# Designing a nanobody against RraB

The target is the ribonuclease E inhibitor RraB from Alphaproteobacteria.

Target sequence: MSDETWDWAEQRRDTEFTYAELKKEAGIAPGTVITLDLQFLPAETDSDEEAFMKALSSFGYDVNRYEEDDTVEATVEGVPFTIEDIWVHEERTTKIALARGFAPDGWGFWDPNDDSDEDDADDE

Starting nanobody, numbered sequentially along the chain: QVKLEESGGGLVQAGRSLRLSCAASEHISSFFVMGWFRQAPGKERESVAVINVGGGSTSYADSVKGRFTISRDNAKKTLYLQMNSLKPEDTAVYYCAAIGDSSFYRLSWGQGTQVTVSS

Predicted structure:
């Protein structure tokens, strides 16, 4: 899927809906600084995972690959929780992905003020 | 990956009822928000009904208030949309959507089910 045929308006609407629900229901104030995780899956048989991960790294993202489902994840800290600040990263990483045969599979974030999911399993 | 599968769509006469189901691959408690959306030909996808899974609060589009009811069955991992007093303007593809609650607030979509309401 190329940048020119990608439905950017639909992706933007999905982000706006998710942001609005998180603001309303999760109690996250606009502008709260978060760690943003953007996830991608191979969308073409000739996708180039190594090139994709290298390109993401060159833009300064922390990049992970999950062997279980071939997900590539770009992580960035210090993002204000606003539509525009999230969208800047979403748009940039999606363009990088589409050029390398990957498609966006959503985003998530870690609220540094929410310790409910923290696990100290590494203490052993 | 969360899997959402809609069912229950079909062709019905105006004034009749349908009940849509959305089977989830995960426990309903693993979601923060679930909802139903619809897209009519040539129109943008719109929110129909949303439920906050933890607190149970619901919200509805003005066009469906009093006619549609969103609900869930946690044991069956299923979200429902009861659609009463259907009108031709309710004709659309209906989508189930969910936002996860396991440290990632990812929006997931089903493939959609067609609802056609004849006058």
């Amino acid at each position: 899927m190329s940048d020119e045929t990608w439905d950017w308006a639909e992706q933007r609407r999905d982000t706006e809906f998710t942001y609005a629900e998180l603001k309303k229901e999760a109690g996250i104030a606009p502008g709260t600084v978060i760690t943003l995780d953007l996830q991608f899956l191979p969308a073409e048989t000739d996708s180039d995972e190594e090139a994709f991960m290298k390109a993401l790294s060159s833009f300064g993202y922390d990049v992970n690959r999950y062997e279980e489902d071939d997900t590539v994840e770009a992580t960035v800290e210090g993002v204000p929780f606003t539509i525009e600040d999230i969208w800047v990263h979403e748009e940039r990483t999606t363009k990088i992905a589409l050029a390398r045969g990957f498609a966006p599979d959503g985003w998530g974030f870690w609220d540094p003020n929410d310790d409910s999911d923290e696990d100290d399993a590494d203490d052993e | 990956q969360v899997k959402l599968e809609e069912s229950g769509g079909g062709l019905v006469q105006a004034g009749r009822s349908l009940r849509l189901s959305c089977a989830a691959s995960e426990h309903i408690s693993s979601f923060f928000v679930m909802g139903w959306f619809r897209q009519a030909p040539g129109k943008e996808r719109e929110s129909v009904a949303v439920i906050n899974v933890g607190g149970g609060s619901t919200s509805y589009a003005d066009s469906v208030k009093g006619r549609f009811t969103i609900s869930r069955d946690n044991a069956k991992k299923t979200l429902y949309l009861q659609m009463n007093s259907l009108k031709p303007e309710d004709t659309a593809v209906y989508y189930c959507a969910a936002i996860g609650d396991s440290s990632f607030y990812r929006l997931s979509w089903g493939q959609g089910t067609q609802v056609t309401v004849s006058s």

All structures and effects on binding here are a prediction model's best guesses, not measurements.

## The binder's loops and the target's helical face

The first step makes three replacements in the binder, F32Y, F104R and Y105M, and predicted binding is essentially unchanged. Position 104 trades packing against target D37 and G108 for a salt bridge to E73. Positions 32 and 105 both leave target L22, while M105 gains a backbone hydrogen bond to target F109. The pose shifts, and gains may offset losses. The starting sequence remains the working design.

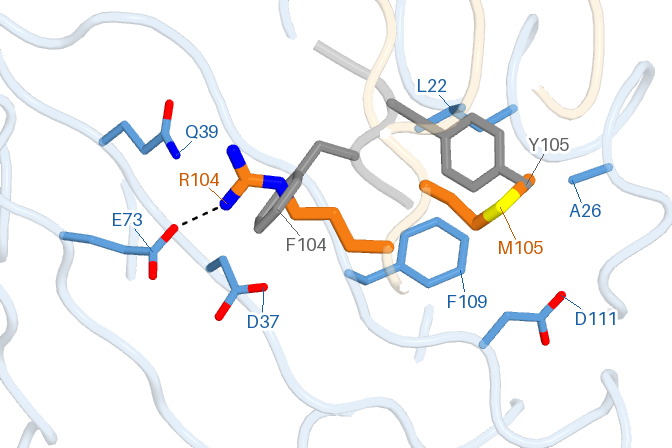
F104R and Y105M near target L22, D37, E73 and F109, with old side chains gray, new ones orange and target residues blue. Only one of the repeated predictions is pictured each time, with dashes for its possible hydrogen bonds; the text counts only contacts that most of the models share.

Next come N52D, I99M and L107G, which are expected to reduce affinity greatly. The original residues hydrogen-bond to target E25 (N52) and lie against target T18 and E21 (I99) and D14 and F17 (L107). The variant cannot be placed reliably, so charge repulsion and lost packing are only plausible causes.

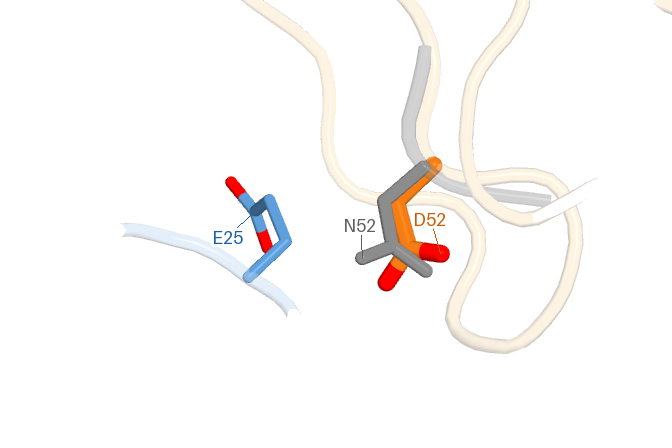
N52D beside target E25, with the variant laid onto the earlier pose.

L107D alone also has a strongly negative predicted effect. No dependable pose emerges, but aspartate would remove leucine's hydrophobic cover from target F17 and bring a negative charge toward target D14.

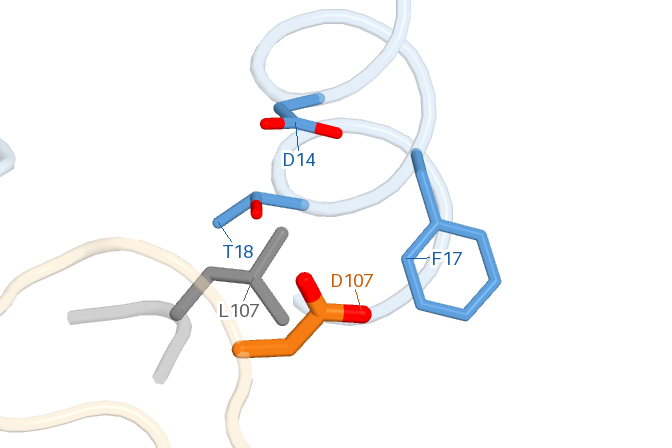
L107D with target D14, F17 and T18.

With V33K, I99Y and F104Y, predicted binding stays about level. All three positions previously offered only packing. Now K33 forms a salt bridge with target E25, Y99 hydrogen-bonds to target E21, and Y104 to target D37 and Q39. However, the pose moves and binder F32 leaves target L22 and A26. New polar bonds need not help, since they replace bonds to water.

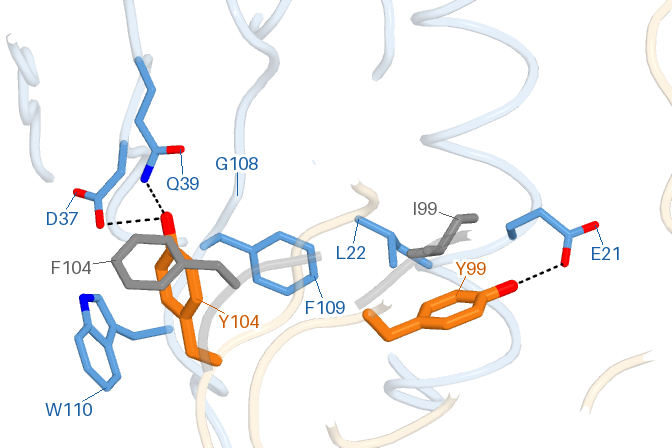
F104Y and I99Y among target E21, L22, D37 and Q39.

## CDR2, CDR3 and the target's strands

The step combining G55T, S102N and R106K is expected to enhance affinity and becomes the working design. Lysine keeps arginine's bonds to target Q39 and D105 and adds packing against Q39 and G106, while binder Y105 gains a backbone hydrogen bond to target F109. T55 makes no lasting contact and N102 only grazes target W110, so lysine is the likeliest contributor, though it is not tested alone.

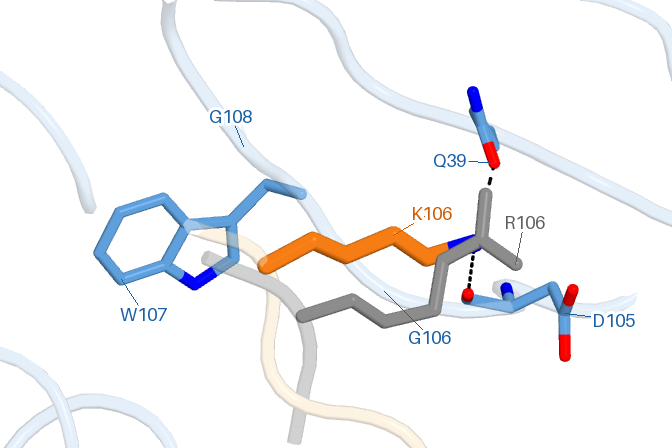
R106K with target Q39 and D105 through G108.

Adding S57R, D101S and S103G improves predicted binding greatly, and all three are carried forward. R57 creates a salt bridge to target E25 where serine had no stable partner. G103 gives up serine's contacts with target W110 and D114 but keeps the backbone bond to D111. Position 101 has no steady contact either way, although removing its negative charge may suit this acidic target. The credit cannot be divided here.

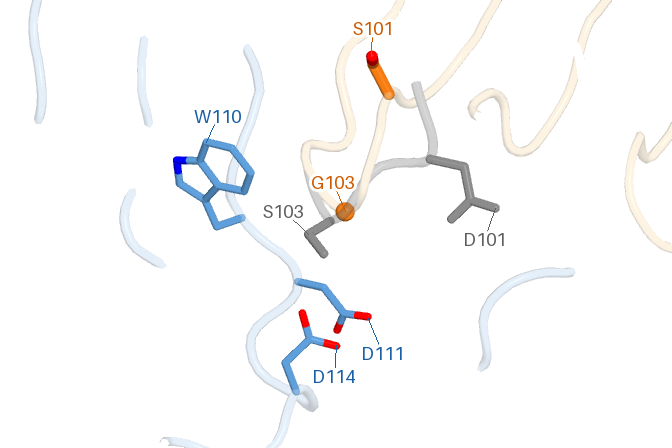
S103G and D101S with target W110, D111 and D114.

The variant with V50N, N52H and K106N is expected to be a much weaker binder. N50 still meets target F17, but H52 rests on target E25 without the former hydrogen bond. The short, neutral N106 merely brushes target W107 and G108, losing lysine's bonds to Q39 and D105, which is plausibly the main cost.

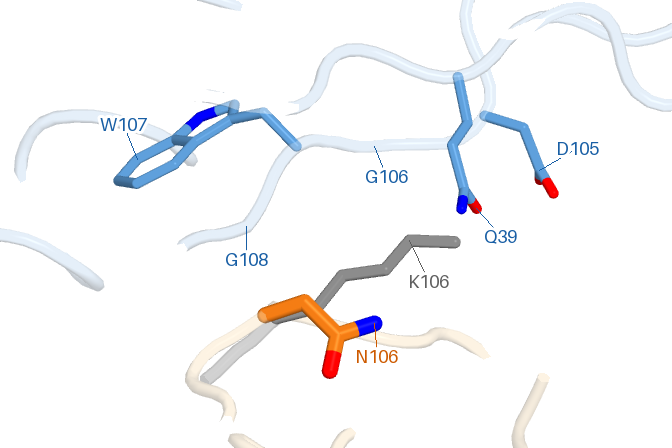
K106N near target Q39, D105, W107 and G108.

F31L, R57S and N102S together leave predicted binding much as it was, and are not kept. Position 31 still has no stable contact, and 102 still skims target W110. The salt bridge from position 57 to target E25 disappears, suggesting that it was not the main source of the earlier gain.

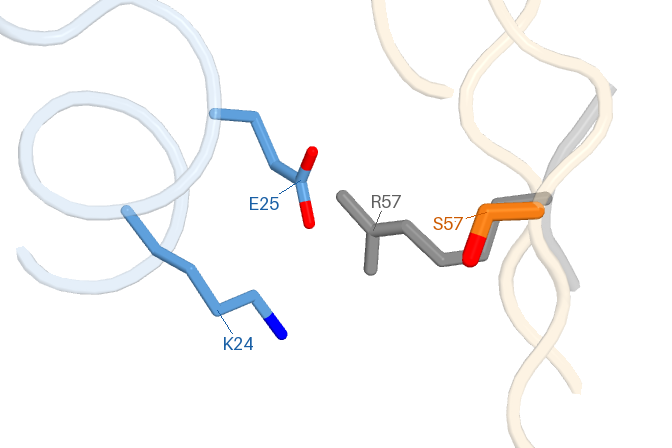
R57S near target K24 and E25.

## CDR1 and the middle of CDR3

The single replacement F32L outperforms the working design in silico and is adopted. Leucine keeps phenylalanine's contacts with target E25 and A26 but lets go of L22. Meanwhile binder V33 and N52 settle against target E25, and binder Y105 against target A26. The smaller side chain may let its neighbors fit more closely.

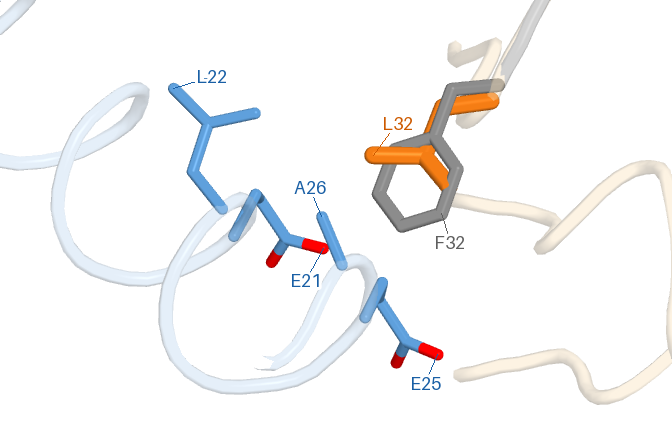
F32L with target E21, L22, E25 and A26.

For V33Q, F104L and Y105D, the predicted effect is strongly negative. In the working design, V33 touches target E25, F104 covers target D37 and G108 through W110, and Y105 fits among target L22, A26, I28 and F109. The variant has no trustworthy pose. Removing both rings and putting a charge into a largely hydrophobic site is a likely explanation.

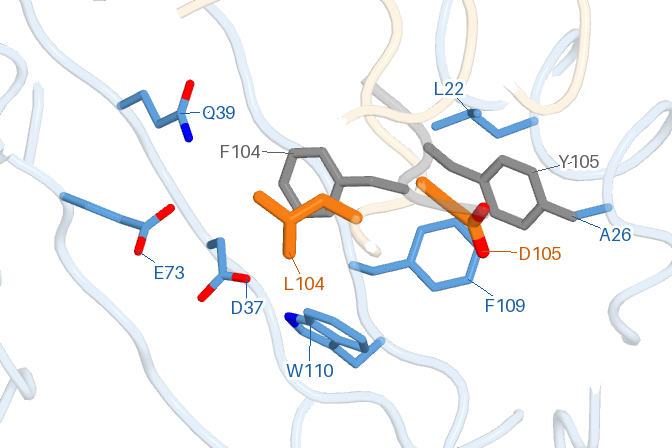
Y105D and F104L with target L22, A26, D37, F109 and W110.

Predicted binding is also sharply reduced by G103S, F104Y and L107P. The binder shifts, position 103 loses its backbone bond to target D111, and Y104 leaves target F109 and W110 to hydrogen-bond with E73. P107 still touches target D14 and F17. Both S103 and Y104 were tolerated earlier, so suspicion falls on proline's constrained backbone.

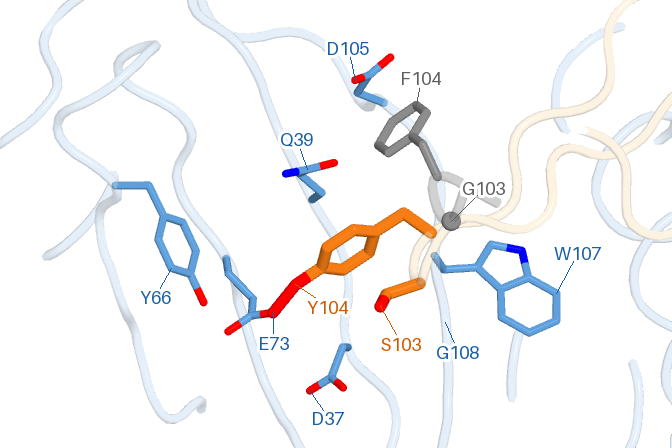
F104Y and G103S near target D37, Q39, E73 and W107, with the old binder laid onto the new pose.

G103K on its own has a neutral predicted effect, so glycine stays. Lysine preserves the backbone bond to target D111, packs against that residue and adds a salt bridge to target D114. The backbone seems to matter more here than the side chain.

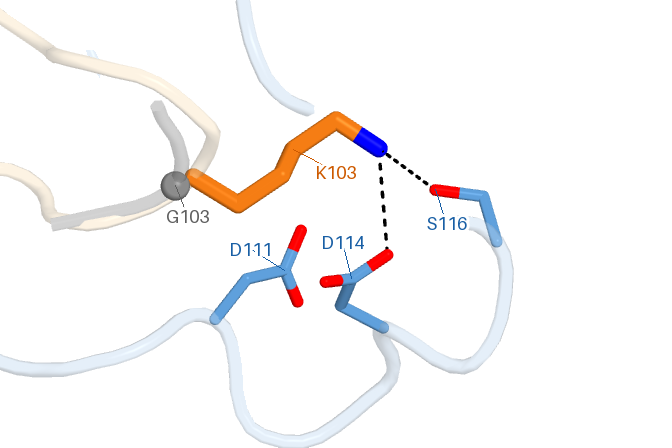
G103K with target D111, D114 and S116.

## Along the target helix from D14 to A26

Combining L32F, I99R and L107V is expected to reduce affinity substantially. Binder I99 normally nestles among target F17, T18, E21 and L22, where a long, charged arginine may fit poorly. The step also undoes the favorable change at 32 and shortens the side chain facing target D14 and F17. Without a reliable pose, these explanations remain tentative.

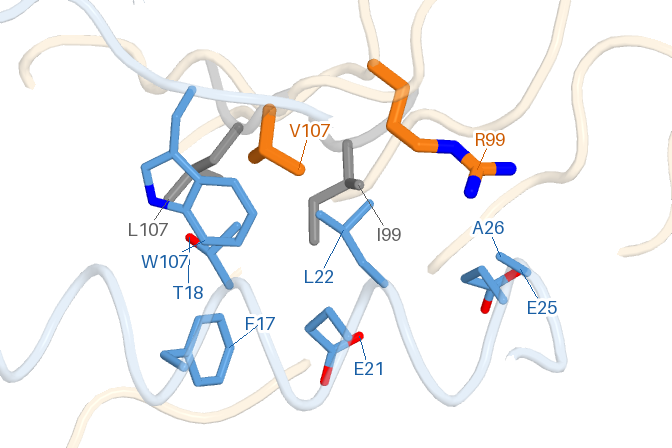
I99R and L107V with target F17, T18, E21 and L22.

N52D, R57H and N102W perform about as well as the working design in silico and are set aside. Target E25 loses its hydrogen bond from position 52 and its salt bridge from 57, and binder D52 sits near the like charges of target E21 and E25. W102, like asparagine, hardly reaches target W110. The contacts do not explain why this is tolerated.

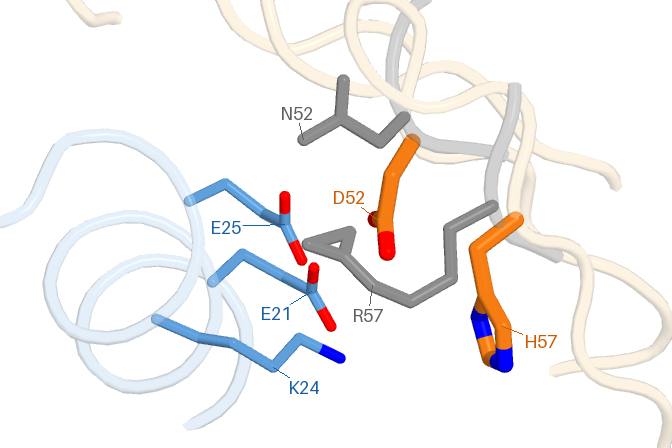
N52D and R57H near target E21, K24 and E25.

With L32Y, R57K and Y105F, the design underperforms by a wide margin in silico. Y32 loses hold of target E25 and A26, and K57 fails to keep the salt bridge to E25. F105 retains the ring's packing and the backbone bond but lacks tyrosine's hydrogen bond to target D111. Earlier combinations tolerated Y32, M105 and the loss of R57, so the damage may be cumulative or depend on context.

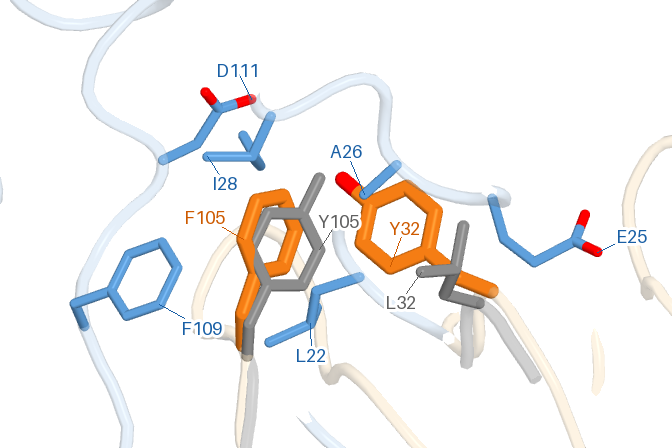
Y105F and L32Y with target E25, A26, F109 and D111.

L107A alone is expected to give a far weaker binder. Alanine still reaches target D14 and F17, but the pose shifts: binder L32 leaves target A26, and binder R45 approaches the like charge of target R13. Leucine's bulk probably helps seat the whole nanobody.

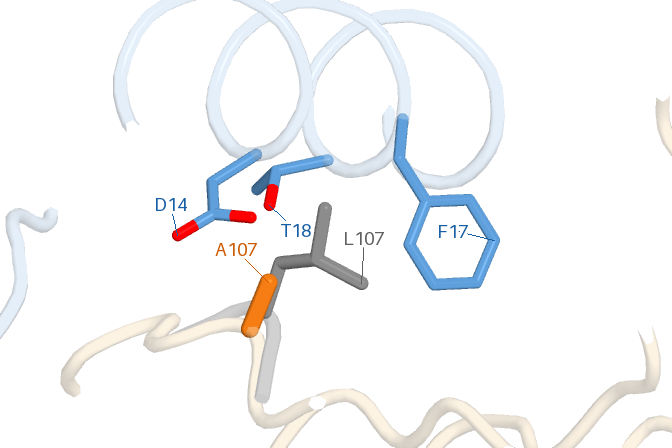
L107A with target D14, F17 and T18, the old binder laid onto the new pose.

The predicted effect of R57K, F104W and L107S is strongly negative. S107 exchanges packing against target D14 and F17 for a hydrogen bond to T18. W104 keeps most of phenylalanine's contacts, but K57 disengages from target E25, and binder Y105 loses its bond to target D111. Given the single replacements at 107, losing leucine could be enough to explain this.

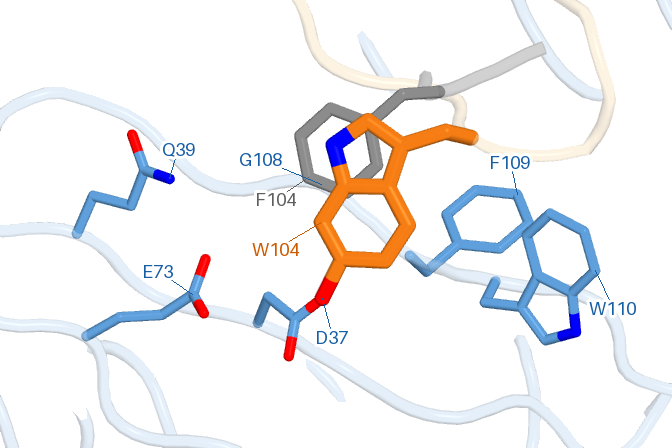
F104W with target D37, G108, F109 and W110.

## The whole interface

The best design carries F32L, G55T, S57R, D101S, S102N, S103G and R106K. Its interface is confidently modelled, and it is expected to be a much stronger binder than the starting nanobody.

Final sequence: QVKLEESGGGLVQAGRSLRLSCAASEHISSFLVMGWFRQAPGKERESVAVINVGTGRTSYADSVKGRFTISRDNAKKTLYLQMNSLKPEDTAVYYCAAIGSNGFYKLSWGQGTQVTVSS

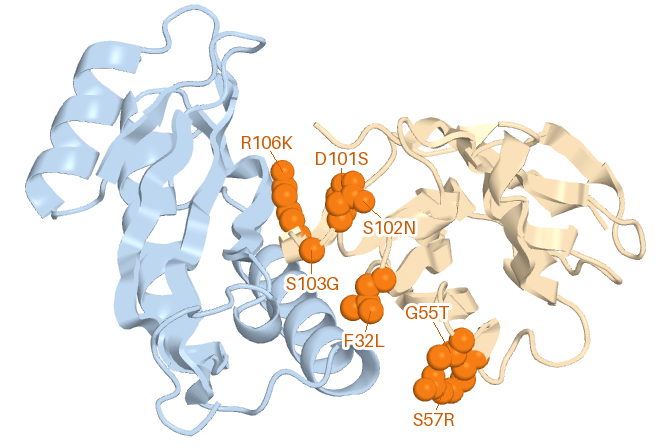
The final complex, with the target pale blue, the binder pale orange and side chains that differ from the start as orange spheres.

The predictions favor a binder whose CDR3 spans the target's helix and strands. The clearest preference is leucine at 107, against target D14 and F17: every variant lacking it fares far worse, including two single replacements. Leucine also beats phenylalanine at binder position 32, beside target E25 and A26.

Evidence from combined replacements is less direct. It favors a bulky, uncharged residue at binder position 99, an aromatic ring at 104 over the target's strands, tyrosine at 105 between target L22 and F109, and a long, positive side chain at 106 facing target Q39 and D105. Binder position 103 accepts glycine or lysine, both keeping the backbone bond to target D111.

The predictions argue against shrinking binder position 107, placing an acid at 105 or 107, and putting a short, neutral residue at 106. Although the target is acidic, extra salt bridges to its E25 or D114 bring little predicted benefit, so well-fitted hydrophobic packing should come first.